Engineer: The target is a four-helix bundle protein from the Microgenomates group, possibly one domain of it: MERSSSAVIDAIAEAYSSYYFNDKIKILYSGRREAGETQSHIRKLEGKGYINNEKANEVILEYEGLIRGINAFINDLKKQRESKKDKGV

The starting binder is a nanobody, numbered sequentially along its chain: QVQLAETGGGLVQPGGARTLSCAASESITSFLLMGWYRQAPGKPRELVAEIDSGGDTFYGDSLKGRFTISRDNAANTVNLQMNNLAPEDTALYYCNAQRYVGGLFQPYWGQGTQVTVSS

Modelled complex:
Amino acid sequence: MERSSSAVIDAIAEAYSSYYFNDKIKILYSGRREAGETQSHIRKLEGKGYINNEKANEVILEYEGLIRGINAFINDLKKQRESKKDKGV
Amino acid sequence: QVQLAETGGGLVQPGGARTLSCAASESITSFLLMGWYRQAPGKPRELVAEIDSGGDTFYGDSLKGRFTISRDNAANTVNLQMNNLAPEDTALYYCNAQRYVGGLFQPYWGQGTQVTVSS
């Protein structure tokens, strides 16, 4: 299994360094989708016997936590964006 | 190095209540997400509850309604109030925190505190 978490980490880093709220949010949505695709791949590998149930469950739990962290980041960015929009003048 | 310290574990009777606290070596406002996980002997680790920096909460499916997570910024703790405890709640409870600093994912875990529900 390639370093599948690397793509998610890269998306988070790219979002952090981006200037515009909308660009940050777009990049994070992409990272979230990649994390979900990784979970699907892990279940497929488990079904084929390449990893056992215990290992698959641990990695799935890790990715679920990562997805919720990405969601929290997106929500925080949306709140900041709306606050500045409300104070736009 | 961020350190998380859980307190409040111990022996409790069925139907009882207990509050777990997680103290951080840095301000808890520096974390985007903090929460509690648990692992019972022979079972996979599972999410109990999480709270984000904005105060929004998320609970594990089987624990909804009996457990409440909160932040106490003055005490610098994240707390888990557990009510109507049953033997099935016996587990090692872990504090977890997540922070994204400089574009880096930084997860942190405590050592865990044991909660044992028995007569």

How does it sit?

Analyst: It lies against the target's helices. From CDR1, Leu32 packs on the target's Phe73 and Asp76. The target's Arg68 is surrounded by binder residues Leu33, Tyr37, Leu47, Glu50 and Phe58, while Tyr37 and Arg45 cover target Leu61. From CDR3, Gln98, Tyr100 and Phe105 reach the target's Gly65, Ile12 and Leu66, respectively. All structures and effects on binding here are computed predictions, not measurements.

Engineer: I'll name substitutions on the binder and their contacts on the target. What does Gly102→Tyr do in CDR3, where the glycine only grazes Tyr16?

Analyst: The calculation has no preference, so the start remains the running best. The tyrosine also just brushes Tyr16, apparently adding little useful surface.

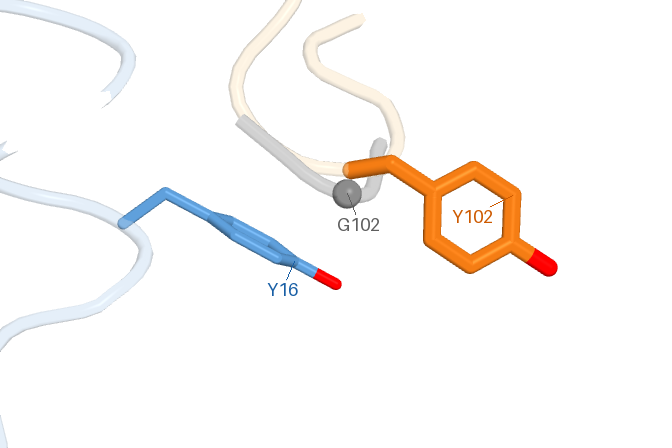
Gly102→Tyr beside target Tyr16, with the old residue gray, the new one orange and target residues blue. These views use one predicted model apiece and draw its polar contacts as dashes; the text counts only contacts that most of the models share.

Engineer: And Tyr100→Leu, replacing the ring that rests on Ile12?

Analyst: This mutant is far more likely to bind, by the model, and becomes the running best. Leu100 packs on Tyr16 and Phe73. Binder Leu33 moves from Arg68 to Ala72, and CDR2's Asp52 and Asp56 gain hydrogen bonds to Asn75, though some packing on Leu61 and Leu66 goes. A compact aliphatic side chain probably fits beside the two aromatics and lets the nanobody settle differently.

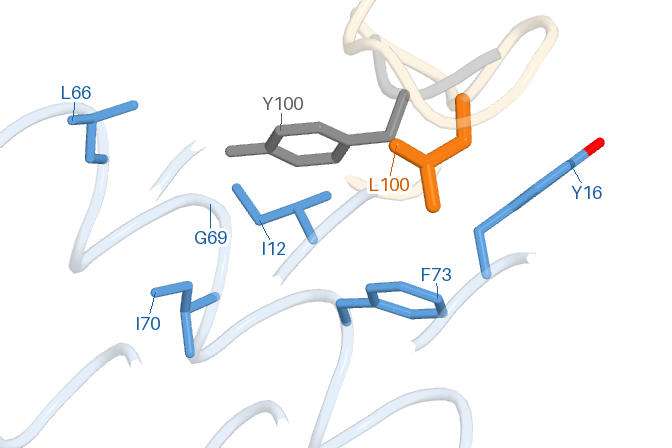
Tyr100→Leu among target Ile12, Tyr16 and Phe73.

Engineer: What about Thr29→Ser, Leu100→Phe and Phe105→Gln? Thr29 in CDR1 has no stable contact, Leu100 meets Tyr16 and Phe73, and Phe105 now covers Ile12 and Gly69.

Analyst: It underperforms badly in silico. The pose shifts: Phe100 spreads from Phe73 toward Ile12 and Leu66, Gln105 moves to Leu66, and both hydrogen bonds to Asn75 vanish. Either the bulk at 100 or the polarity at 105 could be responsible.

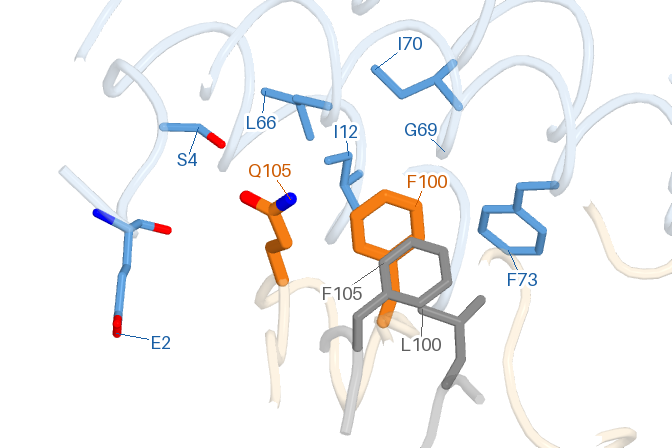
Leu100→Phe and Phe105→Gln near target Ile12, Leu66, Gly69, Ile70 and Phe73.

Engineer: Take Asp56→Ser, Gly102→Phe and Gly103→Phe. Asp56 hydrogen-bonds to Asn75, both glycines skim Tyr16, and Gly103 also skims Ile12 and Ala13.

Analyst: That is expected to be a weaker binder. Phe103 packs on all three of its neighbors, but Phe102 finds no lasting partner and Ser56 hardly reaches Asn75. The lost hydrogen bond or reduced loop freedom may outweigh the added packing.

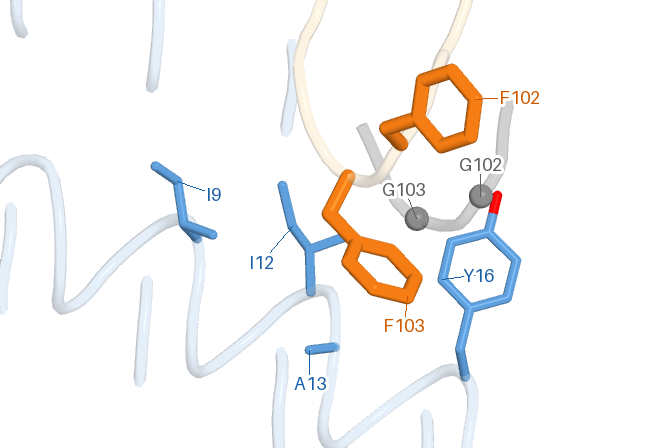
Gly102→Phe and Gly103→Phe by target Ile9, Ile12, Ala13 and Tyr16.

Engineer: How does Leu104→Phe fare? The leucine makes only glancing contact with Ile9.

Analyst: It comes out level in silico and isn't kept. The ring does pack on Ile9, so this contact seems to matter little.

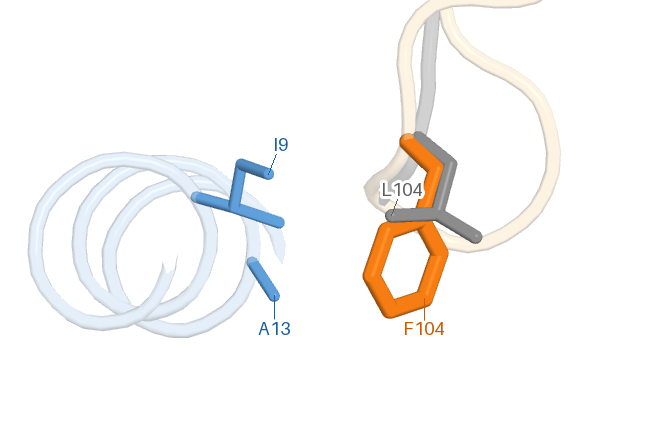
Leu104→Phe near target Ile9 and Ala13.

Engineer: Then Phe58→Trp and Phe105→Leu, changing CDR2's ring on Arg68 and CDR3's ring on Ile12 and Gly69?

Analyst: The calculation disfavors the pair. Leu105 keeps both partners, while Trp58 largely loses Arg68. The indole may fit poorly, or leucine may cover its patch less fully.

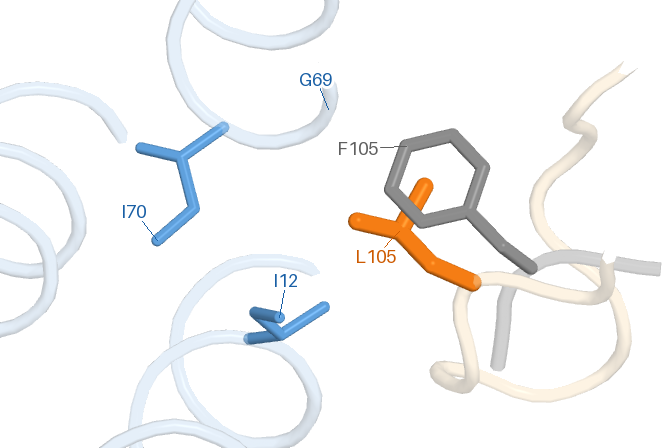
Phe105→Leu against target Ile12, Gly69 and Ile70.

Engineer: What happens with Leu32→Val, where the leucine lies on Phe73 and Asp76?

Analyst: Binding becomes far less likely, by the model, and no reliable pose emerges. Valine is one carbon smaller and may be unable to fill the space against this helix.

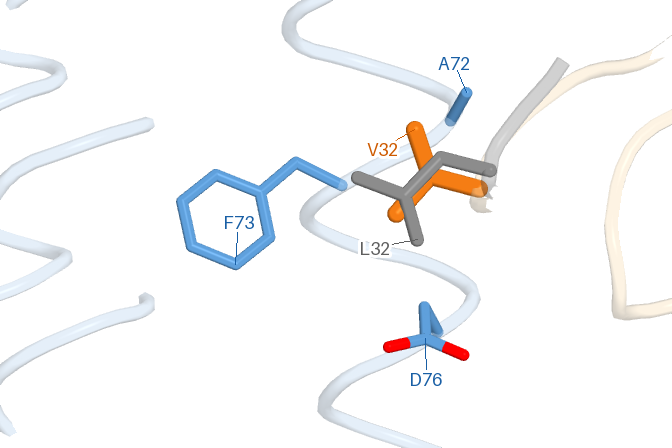
Leu32→Val with target Ala72, Phe73 and Asp76.

Engineer: And Leu33→Tyr with Phe58→Tyr? The old residues touch Ala72 and Arg68, respectively.

Analyst: A much weaker binder is expected, and its placement is too uncertain to read contacts from. A ring at 33 might crowd the helix, but the hydroxyl at 58 can't be excluded.

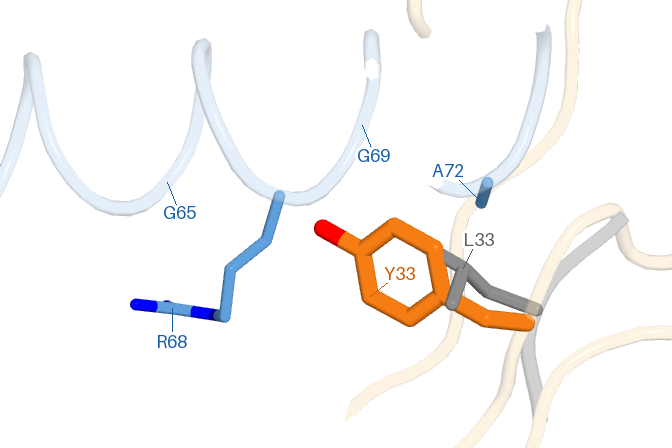
Leu33→Tyr facing target Gly65, Arg68, Gly69 and Ala72.

Engineer: Consider Leu32→Asn and Leu100→Tyr. Both leucines touch Phe73, with Leu32 also on Asp76 and Leu100 on Tyr16.

Analyst: This mutant is strongly disfavored by the calculation, which cannot dock it convincingly. A polar amide and a larger ring plausibly disrupt the hydrophobic packing around Phe73, though their shares are unknown.

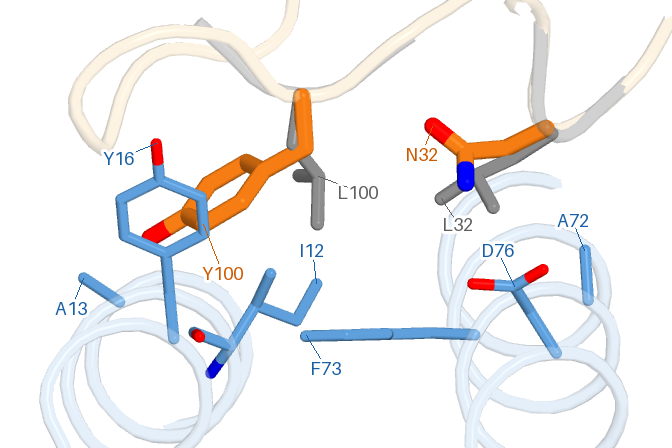
Leu32→Asn and Leu100→Tyr overlaid on the earlier design's pose, near target Tyr16, Phe73 and Asp76.

Engineer: What of Glu50→Asp with Gly102→Tyr? Glu50 in CDR2 forms a salt bridge with Arg68, and Gly102 grazes Tyr16.

Analyst: It outperforms the running best in silico and replaces it. Asp50 keeps the salt bridge, and three binder residues gain packing: Leu32 on Ala72, Leu33 on Arg68 and Tyr37 on Leu61. The shorter acid may draw the surfaces closer. Tyr102 stays peripheral and was neutral earlier, which points to Asp50, although that substitution never appears alone.

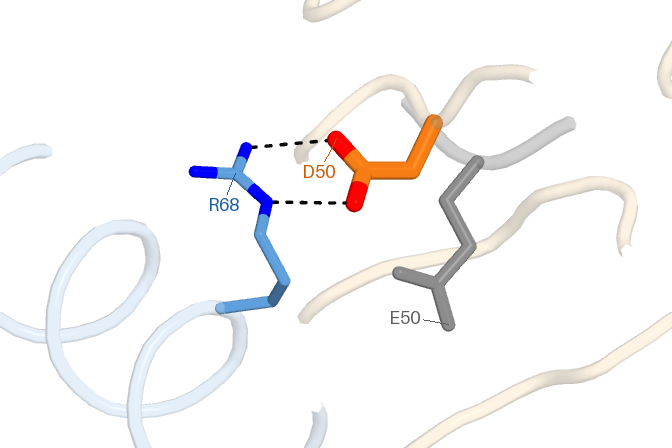
Glu50→Asp beside target Arg68.

Engineer: Now Gln98→Thr, Tyr102→Asp and Pro107→Phe, all in CDR3? Gln98 hydrogen-bonds to Gly65's backbone, Tyr102 brushes Tyr16, and Pro107 has no regular partner.

Analyst: The calculation favors this mutant, and all three carry into the running best. Thr98 gives up the hydrogen bond, Asp102 stays marginal, and Phe107 packs on Gly65 and Leu66. Glycine leaves a flat helix surface that a ring can cover, which may repay the lost bond, but no substitution here is isolated.

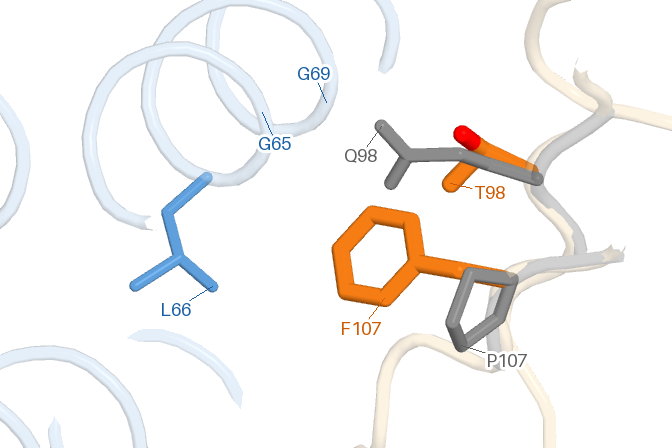
Gln98→Thr and Pro107→Phe near target Gly65, Leu66 and Gly69.

Engineer: And Gly103→Leu alone? The glycine now makes a backbone-to-backbone hydrogen bond with Ala13.

Analyst: It is less likely to bind, by the model. Leu103 packs on Ile12, Ala13 and Tyr16, but the hydrogen bond disappears. Glycine probably permits a close backbone approach that a side chain obstructs, consistent with the Phe103 mutant.

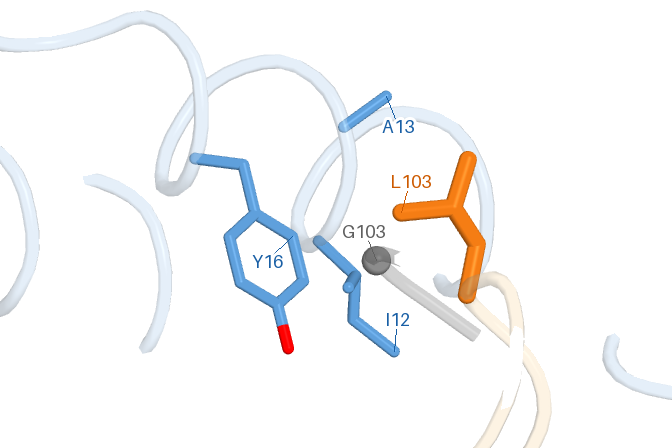
Gly103→Leu against target Ile12, Ala13 and Tyr16.

Engineer: How about Asp52→Thr, Leu100→Tyr and Asp102→Gly? Asp52 touches Ala72 and bonds to Asn75, Leu100 meets Tyr16 and Phe73, and Asp102 skims Tyr16.

Analyst: Together they underperform by a wide margin in silico. Thr52 keeps Ala72 but loses Asn75, and Gly102 remains marginal. Tyr100 adds hydrogen bonds to the backbone of Ile12 and Tyr16, so its contacts don't explain the drop. The lost bond may contribute, and leucine has already been preferred over tyrosine at 100.

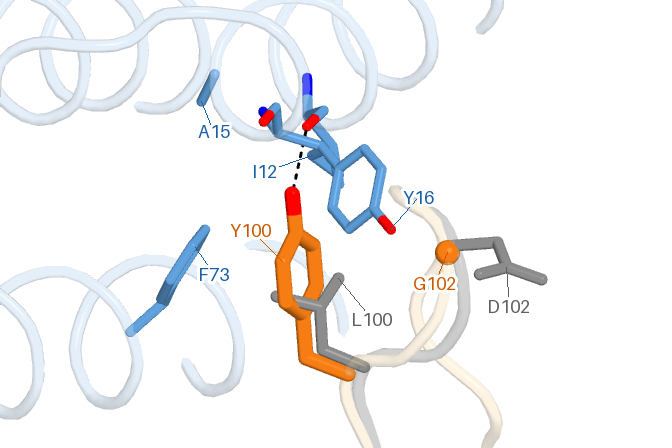
Leu100→Tyr and Asp102→Gly by target Ile12, Ala15, Tyr16 and Phe73.

Engineer: What do Leu32→Ile and Asp102→Glu give? Leu32 covers Ala72, Phe73 and Asp76, and Asp102 lightly touches Tyr16.

Analyst: Predicted binding is about unchanged, and the running best stands. Ile32 shifts to Gly69 and Ala72, while Glu102 still just grazes Tyr16. Given the valine result, hydrophobic volume at 32 seems more important than exact partners.

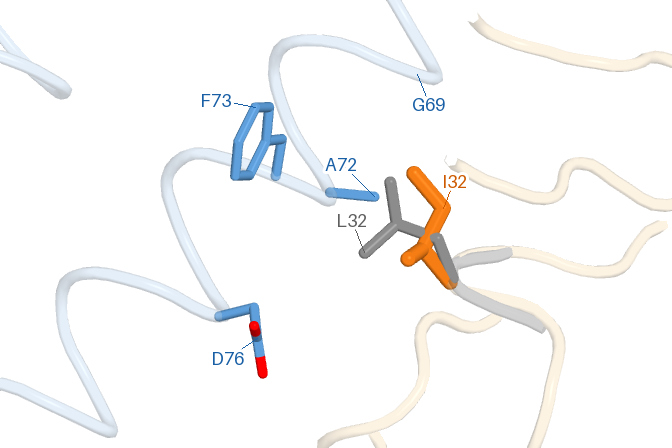
Leu32→Ile among target Gly69, Ala72, Phe73 and Asp76.

Engineer: And Ser53→Val, Phe58→Leu and Asp102→Arg? Ser53 in CDR2 skims Asp76, Phe58 lies on Arg68, and Asp102 skims Tyr16.

Analyst: The model finds it about as likely to bind, so none is adopted. Leu58 still packs on Arg68, Val53 and Arg102 stay at the fringe, and binder Leu47 loses Glu64. Position 58 apparently needs no ring, and 102 accepts either charge.

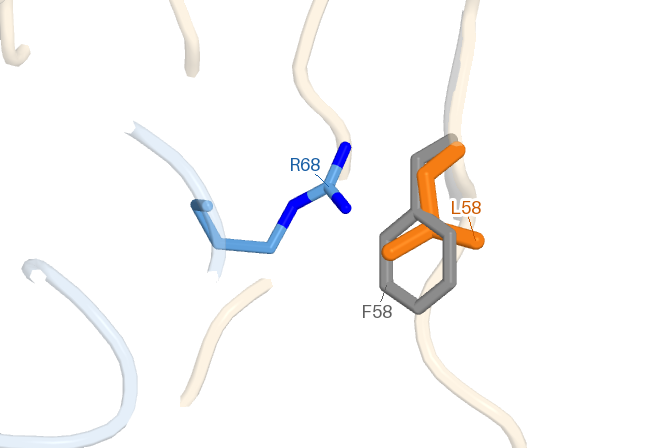
Phe58→Leu next to target Arg68.

Engineer: What about Asp50→Pro, Gly103→Ser and Phe107→Tyr? They replace the salt bridge to Arg68, the glycine bonded to Ala13, and the ring on Gly65 and Leu66.

Analyst: The mutant is expected to bind far more weakly, with no trustworthy pose. Proline cannot pair with Arg68 and may distort its strand, but the other two substitutions could also hurt.

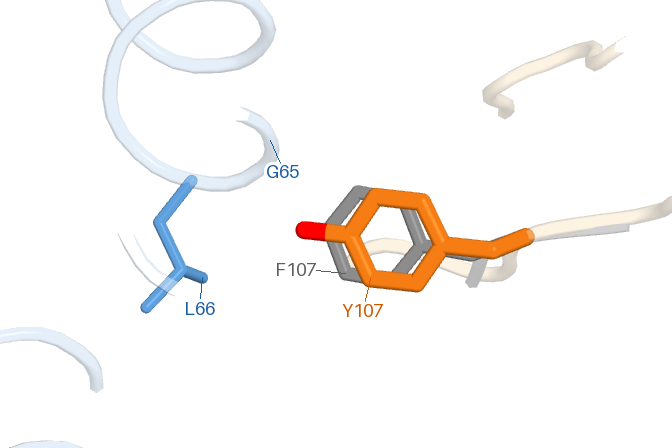
Phe107→Tyr by target Gly65 and Leu66.

Engineer: Which design is best overall?

Analyst: The one carrying Glu50→Asp, Gln98→Thr, Tyr100→Leu, Gly102→Asp and Pro107→Phe. It far outperforms the start in silico, with a confidently predicted interface. Its sequence is: QVQLAETGGGLVQPGGARTLSCAASESITSFLLMGWYRQAPGKPRELVADIDSGGDTFYGDSLKGRFTISRDNAANTVNLQMNNLAPEDTALYYCNATRLVDGLFQFYWGQGTQVTVSS

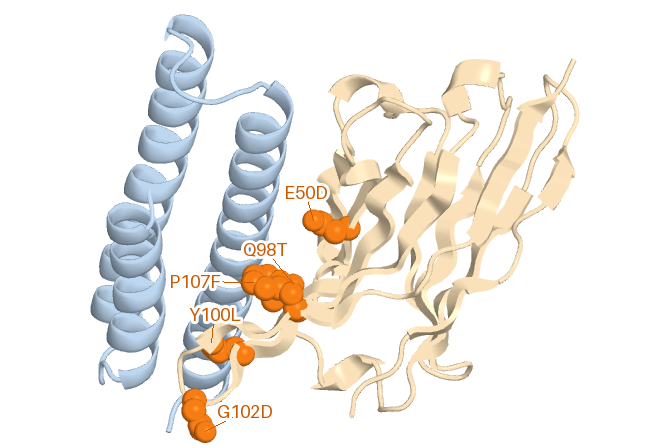
The final complex, with the target pale blue, the binder pale orange and side chains that differ from the start as orange spheres.

Engineer: So what does this target want from a binder?

Analyst: The predictions favor hydrophobic packing framed by acids. The clearest preferences are binder Leu100 against target Tyr16 and Phe73, a leucine-sized hydrophobe at 32 near Ala72, and Gly103 bonding to Ala13's backbone. The best design also places Phe105 and Phe107 over the surfaces around target Gly69 and Gly65, and surrounds Arg68 with Asp50, Leu33, Leu47 and Phe58. Its Asp52 and Asp56 bond to Asn75, with Asp56 also pairing with Lys79. Binder positions 53, 102 and 104 look tolerant.

The predictions argue against shrinking 32, or putting tyrosine at 100 or bulk at 103. Less certainly, since those substitutions came in groups, they discourage removing the acids, phenylalanine at 100, a ring at 33 or a polar residue at 105. Extra contacts alone do not make a better predicted binder.